A binder to this site on the DUF493 domain-containing protein from Campylobacterota faced a mixed chemical problem: it had to cover valine, methionine and leucine side chains spread over strands and helices, while accommodating the glutamates and backbone polar groups among them. All structures and binding outcomes described here were computed rather than measured.

Target sequence: MGCNNRSAVVQMEEEYMTLIIEYKDKEDRAVICDEIGKVEEEFGVHPEVMHKRNPNGGGSFTIEFADEIYVHSRIPGEFIEKVLNDLEIEQCDER

Starting minibinder sequence: SDVNAVLRDFIRSPGGASLFAKLTFAELREFVREVRALPKPLSHKEQMDMLRAFIERKVAEAQ

Structure prediction before any mutation:
Amino acid sequence: MGCNNRSAVVQMEEEYMTLIIEYKDKEDRAVICDEIGKVEEEFGVHPEVMHKRNPNGGGSFTIEFADEIYVHSRIPGEFIEKVLNDLEIEQCDER
Amino acid sequence: SDVNAVLRDFIRSPGGASLFAKLTFAELREFVREVRALPKPLSHKEQMDMLRAFIERKVAEAQ
Repeated sequence: MGCNNRSAVVQMEEEYMTLIIEYKDKEDRAVICDEIGKVEEEFGVHPEVMHKRNPNGGGSFTIEFADEIYVHSRIPGEFIEKVLNDLEIEQCDER
Repeated sequence: SDVNAVLRDFIRSPGGASLFAKLTFAELREFVREVRALPKPLSHKEQMDMLRAFIERKVAEAQ
């Protein structure tokens, strides 16, 4: 029983880093949105967040860390860790 | 040798997100540049091992 309902990728570009969270079930929209908002409040940062809804209930959230404030800080990595841990994505295959 | 595929698999591995959280954006960019500077391409596993070693080195340097 794997975590096929949620997945995540990190992309590293020269000037920005992104976290993309994909989900299959409509019920996850509020769960993931609330998680992102909670972590933003905890870290005191508001990276750019884009939400795409697919017709069949799934979708994706894209979180982009592009501001100069991120370059020399651990906030992007710590933000990503917290989100993945709370959504249990990194532990999906080991249930 | 696709480094983004390596990053994806690393953060999903056991303990990987925790290790990833120890790097700044600039340090991660440095890792990518180090991989590119090698005279021959590394396999996926070799890049995973190199990233772990890179993180451990940065943590040790911060002490």

The 63-residue binder met the target mainly through its first three helices. Each step made one or more substitutions in the template, meaning the best design up to that point.

## Step 1: Leu28→Asn

Bearing Leu28→Asn, the binder was predicted to bind with about unchanged strength, and the template was retained. Asparagine lay against target Met12 and Met17 as leucine had, suggesting that this helix 3 position did not need a large hydrocarbon group. Elsewhere, binder Asn4 gained a hydrogen bond to target Glu13, while binder Ile11 lost contact with target Leu84.

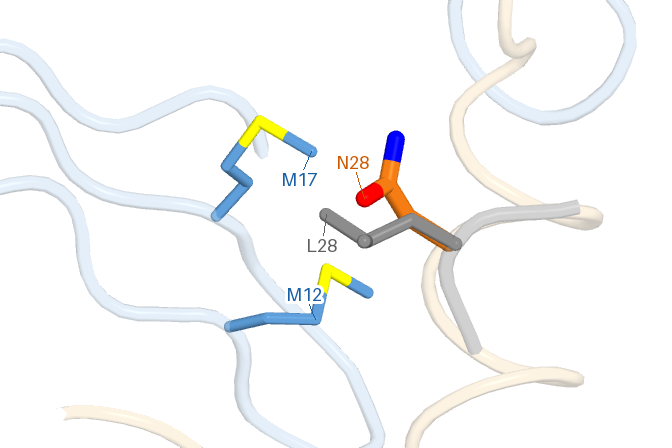
Leu28→Asn beside target Met12 and Met17, with the old side chain gray, the new one orange and target residues blue. The close-ups each come from a single predicted structure, whose polar contacts are dashed; a bond that most other predictions lack is treated as absent in the text.

## Step 2: Ala21→Ser/Leu23→Gln

Relative to the template, Ala21→Ser/Leu23→Gln seemed to strongly disfavor the modelled complex. In helix 2, serine kept alanine's contacts with target Glu78 and Glu81 and added a hydrogen bond to the latter, while loop residue 23 stayed peripheral. Binder Arg8 even gained a salt bridge to target Glu94, so the contacts did not explain the loss.

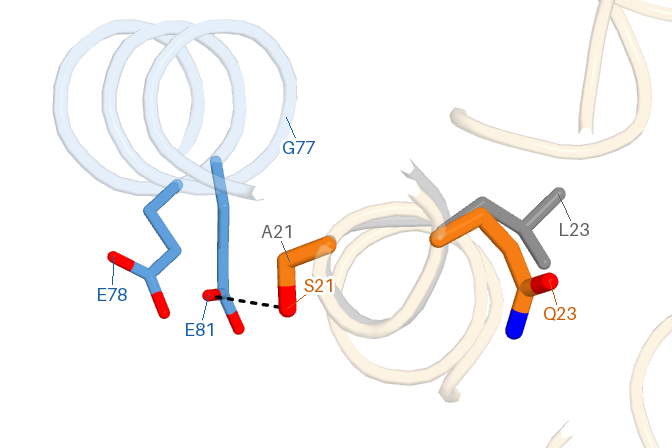
Ala21→Ser/Leu23→Gln with target Gly77, Glu78 and Glu81.

## Step 3: Leu38→Asn

Predicted affinity increased following Leu38→Asn, and the variant became the template. Neither residue made lasting contact with the target from this loop. Asparagine often suits exposed turns, but the interface itself offered no explanation.

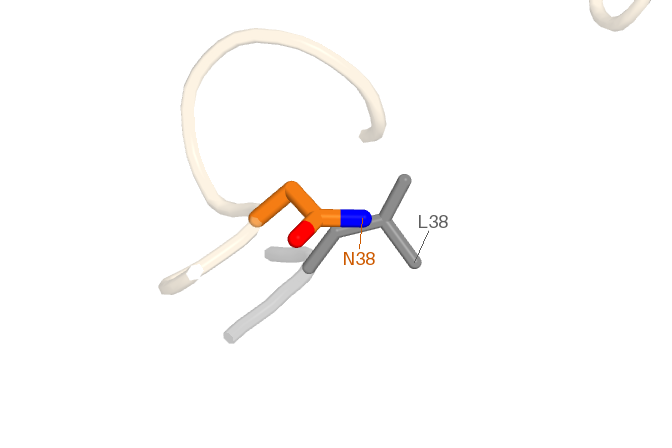
Leu38→Asn, with no target residue near enough to be drawn.

## Step 4: Phe20→Met/Ala62→Val

With Phe20→Met/Ala62→Val, the binder was expected to bind less strongly. The helix 2 phenylalanine had rested on target Met17 and Gly77, whereas methionine only grazed target Val10. Residue 62, in helix 4, remained marginal. Losing a flat ring against the backbone that glycine leaves open was the likelier cause, although the substitutions were not separated.

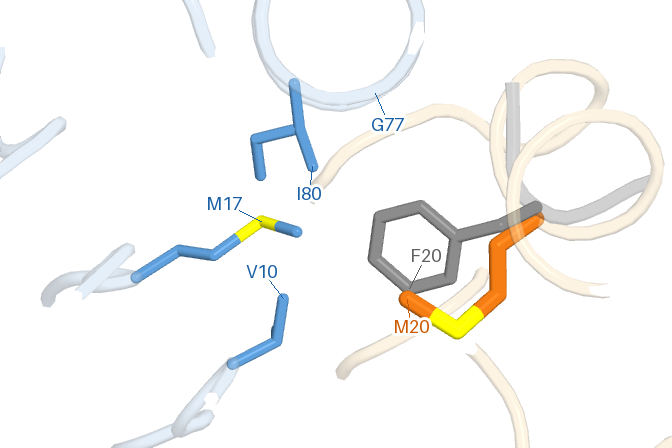
Phe20→Met with target Val10, Met17, Gly77 and Ile80.

## Step 5: Ala21→Phe

Compared with the template, Ala21→Phe was predicted to disfavor complex formation severely. Alanine had fitted against Glu78 and Glu81 on a target helix, and the variant could not be placed reliably. An aromatic ring was probably too large for so close an approach.

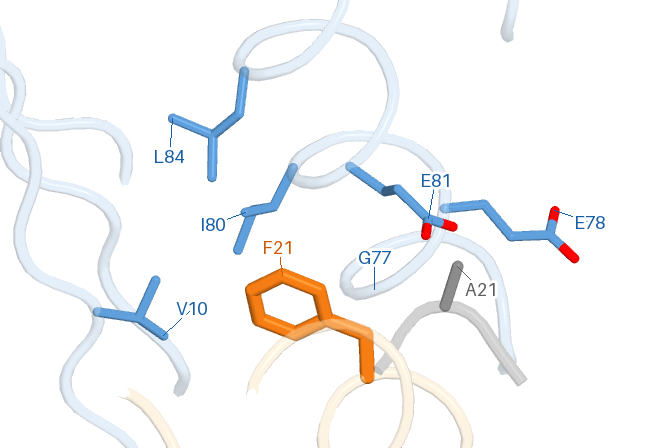
Ala21→Phe amid target residues including Gly77, Glu78 and Glu81.

## Step 6: Arg8→Leu

Computed affinity fell sharply following Arg8→Leu. Leucine kept the helix 1 contact with target Val9 and added target Ala8, but binder Ile11 parted from target Leu84, and binder Phe20 from target Met17. Accommodating a branched side chain here may have disturbed the packing farther along the interface.

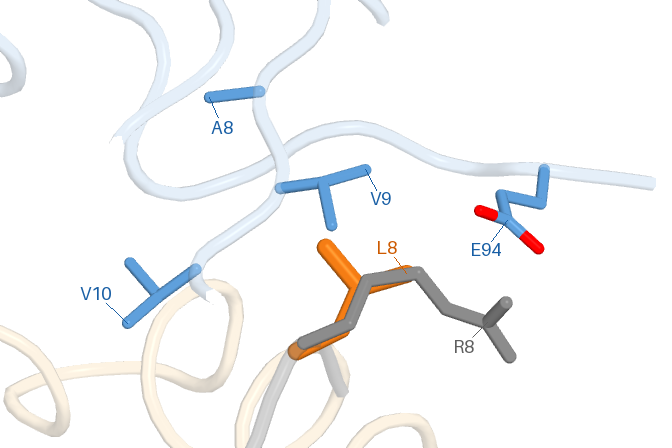
Arg8→Leu with target Ala8, Val9, Val10 and Glu94.

## Step 7: Leu28→Thr

Bearing Leu28→Thr, the binder was predicted to bind more strongly, and the substitution was carried forward. Threonine still touched target Met12 and Met17, and binder Asn4 gained a hydrogen bond to target Glu13. Asn28 had produced that bond without benefit, but had also cost the contact with target Leu84. Threonine, compact and methyl-bearing, perhaps allowed both to coexist.

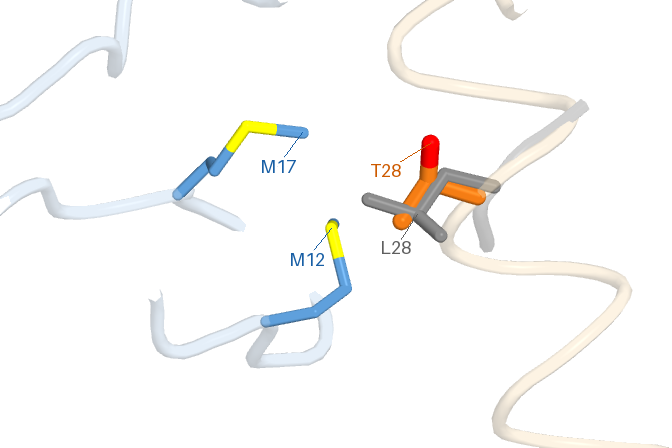
Leu28→Thr beside target Met12 and Met17.

## Step 8: Ala21→Ile

Relative to the new template, Ala21→Ile appeared to strongly disfavor association in the prediction. Isoleucine reached target Met17, Gly77 and Ile80 as well as Glu81, but the binder shifted, and its Asn4 lost its hold on target Gln11, Met12 and Glu13. The added bulk apparently gained local packing at the expense of the helix 1 anchor.

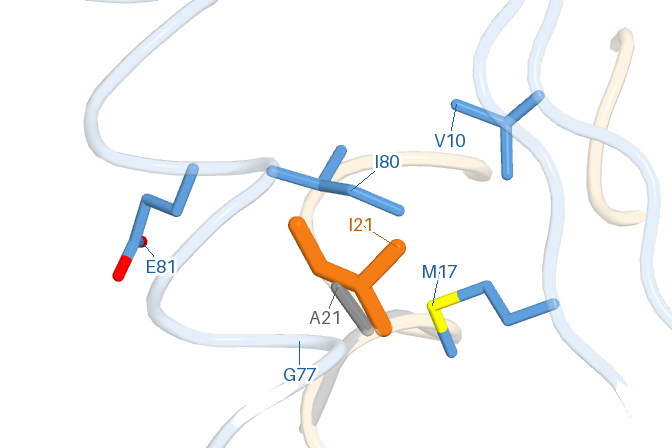
Ala21→Ile with target Met17, Gly77, Ile80 and Glu81, the old binder superposed on the new pose.

## Step 9: Asn4→Gly/Phe25→Met

Modelled affinity decreased following Asn4→Gly/Phe25→Met. Glycine gave up the hydrogen bonds to target Glu13 and the Met12 backbone. In helix 3, methionine preserved much of the ring's packing, but lost target Pro76 and a backbone hydrogen bond to target Ser73. Either change could have been responsible.

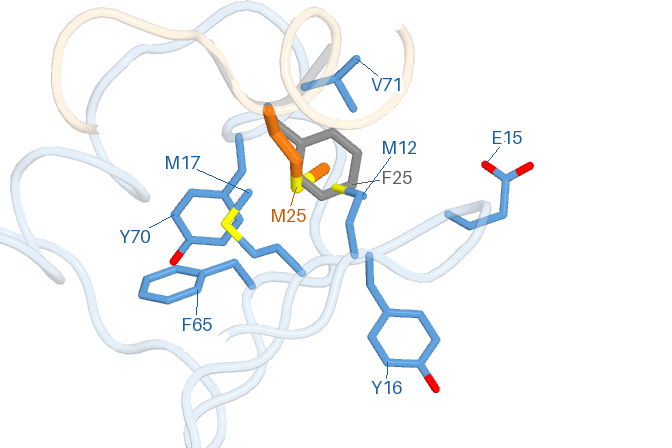
Phe25→Met amid target residues including Met12, Tyr16, Met17, Tyr70 and Val71.

## Step 10: Asn4→Gly/Leu23→Glu

Carrying Asn4→Gly/Leu23→Glu, the binder was predicted to bind far less strongly. The Asn4 hydrogen bonds again vanished, and binder Ile11 left target Leu84. Glutamate, like leucine, scarcely reached target Ser73 and Arg74, and formed no salt bridge. Glycine may also have loosened helix 1, but its share of the loss was not isolated.

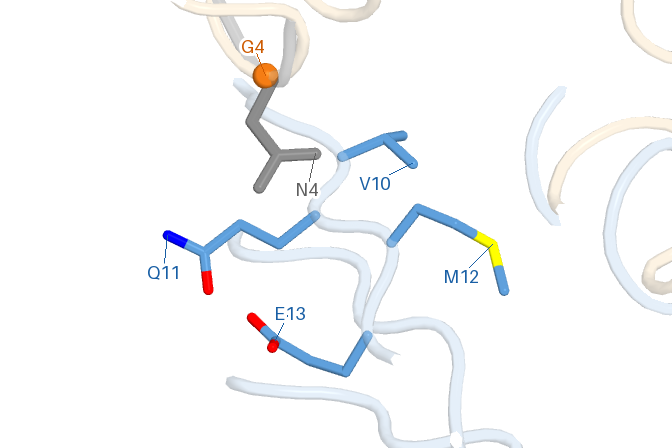
Asn4→Gly with target Val10, Gln11, Met12 and Glu13.

## Step 11: Leu7→Ile

Against the template, Leu7→Ile was computed to disfavor the complex heavily. Leucine had only brushed target Val10 and Met12. Isoleucine settled onto Val10, yet the binder lost its Asn4 bond to target Glu13 and its Ile11 contact with target Leu84. Branching next to the backbone may have altered how helix 1 was seated.

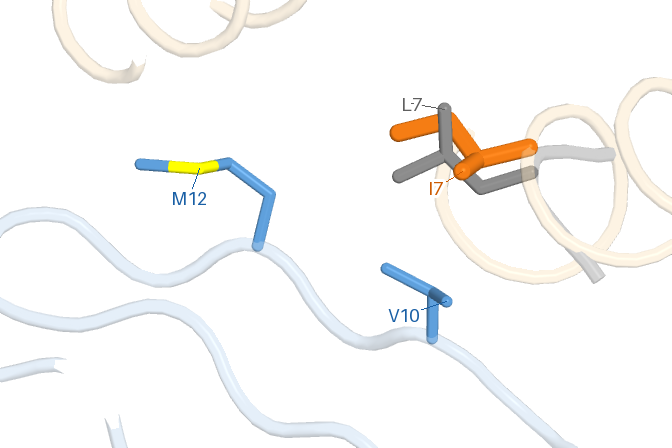
Leu7→Ile beside target Val10 and Met12.

## Step 12: Val32→Ala

Predicted affinity dropped steeply following Val32→Ala. From helix 3, valine had helped cover target Met12, which alanine could hardly reach. Contacts with target Glu13, Tyr70 and Leu84 also lapsed, suggesting that this small hydrophobic contact supported the wider interface.

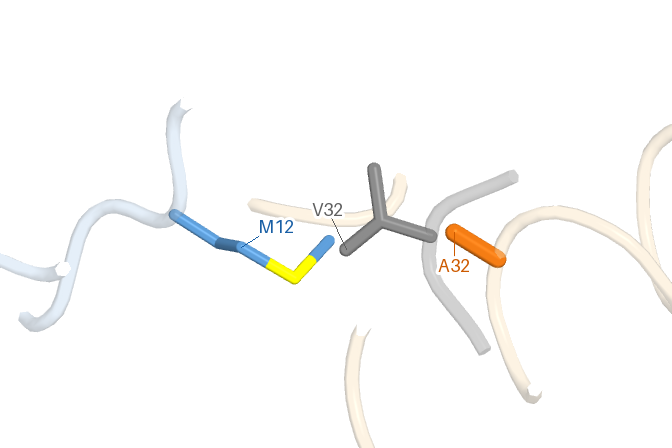
Val32→Ala beside target Met12.

## Step 13: Ile11→Arg

Bearing Ile11→Arg, the binder was expected to bind much more weakly. Isoleucine had bridged target Val10 and Leu84 from helix 1, whereas no dependable binding geometry emerged with arginine. A long, charged side chain was presumably ill suited to this nonpolar patch, where it would shed water with little compensation.

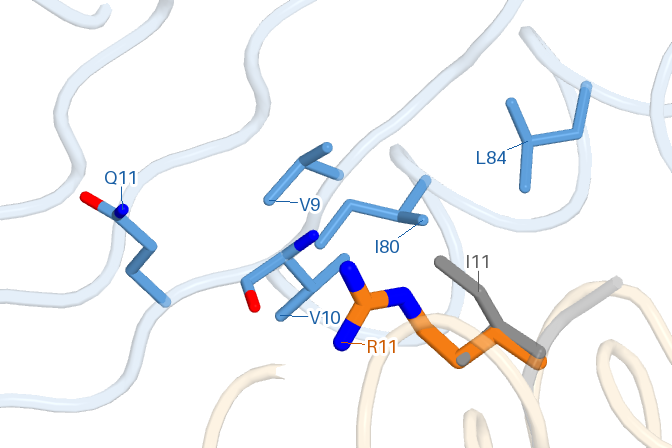
Ile11→Arg superposed on the earlier design's pose, with target Val10, Ile80 and Leu84.

## Step 14: Ala17→Arg

Relative to the template, Ala17→Arg seemed to leave predicted complex formation essentially unaffected, and it was not adopted. From helix 2, arginine kept contact with target Glu81, exchanged target Glu90 for Leu84, and hydrogen-bonded to target Asn85 and the Ile89 backbone. Binder Ser18 lost its bond to target Glu81, which, with the cost of ordering a flexible side chain, may have cancelled the gains.

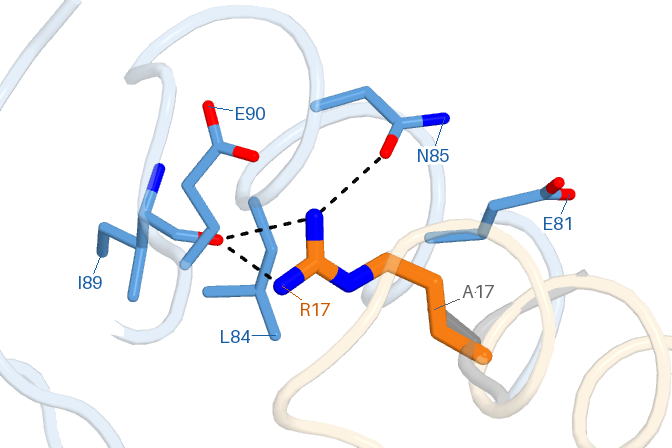
Ala17→Arg with target Glu81, Leu84, Asn85, Ile89 and Glu90.

## Step 15: Arg8→Ala/Ile11→Val

Computed affinity rose following Arg8→Ala/Ile11→Val, and both substitutions entered the template. The smaller residues kept their predecessors' partners, target Val9 for alanine and target Val10 and Leu84 for valine, although binder Ser18 lost its bond to target Glu81. Less bulk may have let helix 1 sit more comfortably, consistent with the poor result for leucine at position 8, but neither substitution was tested alone.

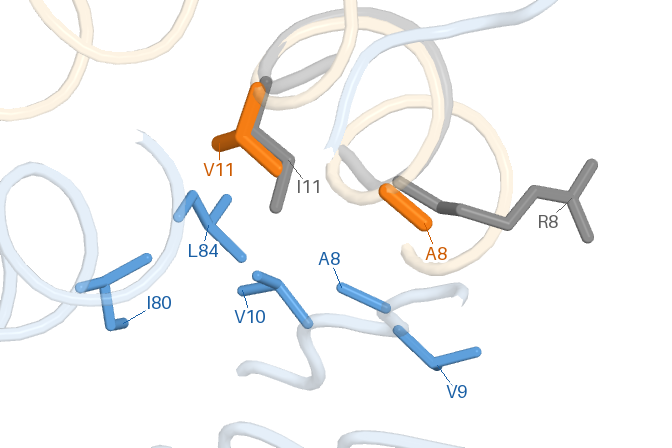
Arg8→Ala/Ile11→Val with target Ala8, Val9, Val10, Ile80 and Leu84.

## Step 16: Ser13→Asp/Leu23→Tyr

With Ser13→Asp/Leu23→Tyr, the binder was predicted to bind far less strongly. Both loop positions had been marginal, Ser13 near target Gln91 and Leu23 near target Ser73 and Arg74. The variant's placement was too uncertain to interpret, and those light contacts did not account for so large a loss.

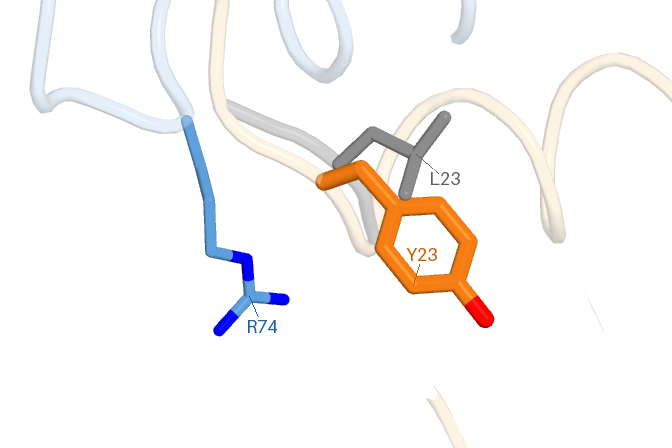
Leu23→Tyr beside target Arg74.

## The resulting design and the preferences of the site

The best design was that of step 15, carrying Arg8→Ala/Ile11→Val/Leu28→Thr/Leu38→Asn. It was predicted to bind far better than the starting design, with a confidently modelled interface.

Final sequence: SDVNAVLADFVRSPGGASLFAKLTFAETREFVREVRANPKPLSHKEQMDMLRAFIERKVAEAQ

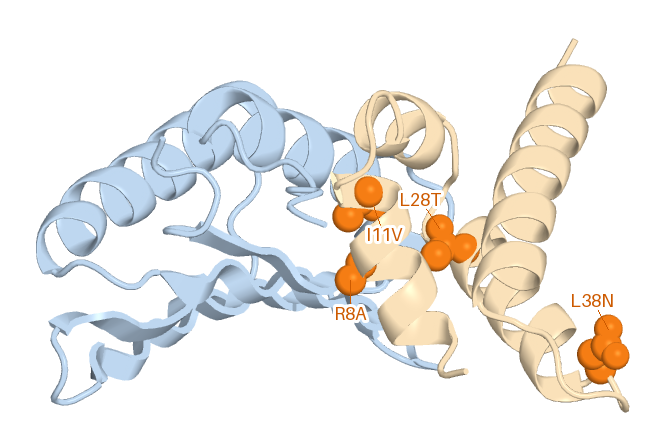
The whole final complex, with the target pale blue, the binder pale orange and the side chains that differ from the start as orange spheres.

The predictions favored a binder that covered the target's two methionines without crowding its neighboring helix and strand. Binder Phe25, Thr28, Arg29 and Val32 surrounded target Met12, while binder Phe20, Phe25 and Thr28 met target Met17. Position 32 needed more than a methyl group, and threonine was the best residue tried at 28. Aromatic rings appeared preferable at 20 and 25, although each was replaced only alongside another substitution. On helix 1, the favored combination was small and nonpolar, with alanine at 8 and valine at 11 facing target Val9, Val10 and Leu84. On helix 2, alanine was preferred at 21, whereas position 17 tolerated arginine.

Polar contacts bordered this packing in the final model. Binder Asn4 hydrogen-bonded to target Glu13 and the Met12 backbone, and the backbone of binder Phe25 and Ala26 paired with target Ser73 and Val71. Binder Arg12 made a backbone hydrogen bond with target Gln91, and binder Arg33 and Arg36 formed salt bridges with target Glu14 and Glu13, though these arginines were never varied.

The predictions argued against bulk at binder position 21, arginine at 11, leucine at 8 and isoleucine at 7. Glycine at 4 and replacements of Leu23 also warranted caution, though they were seen only in pairs. Added local contacts were a poor guide to predicted affinity, since several variants that gained them lost contacts elsewhere and fared worse overall.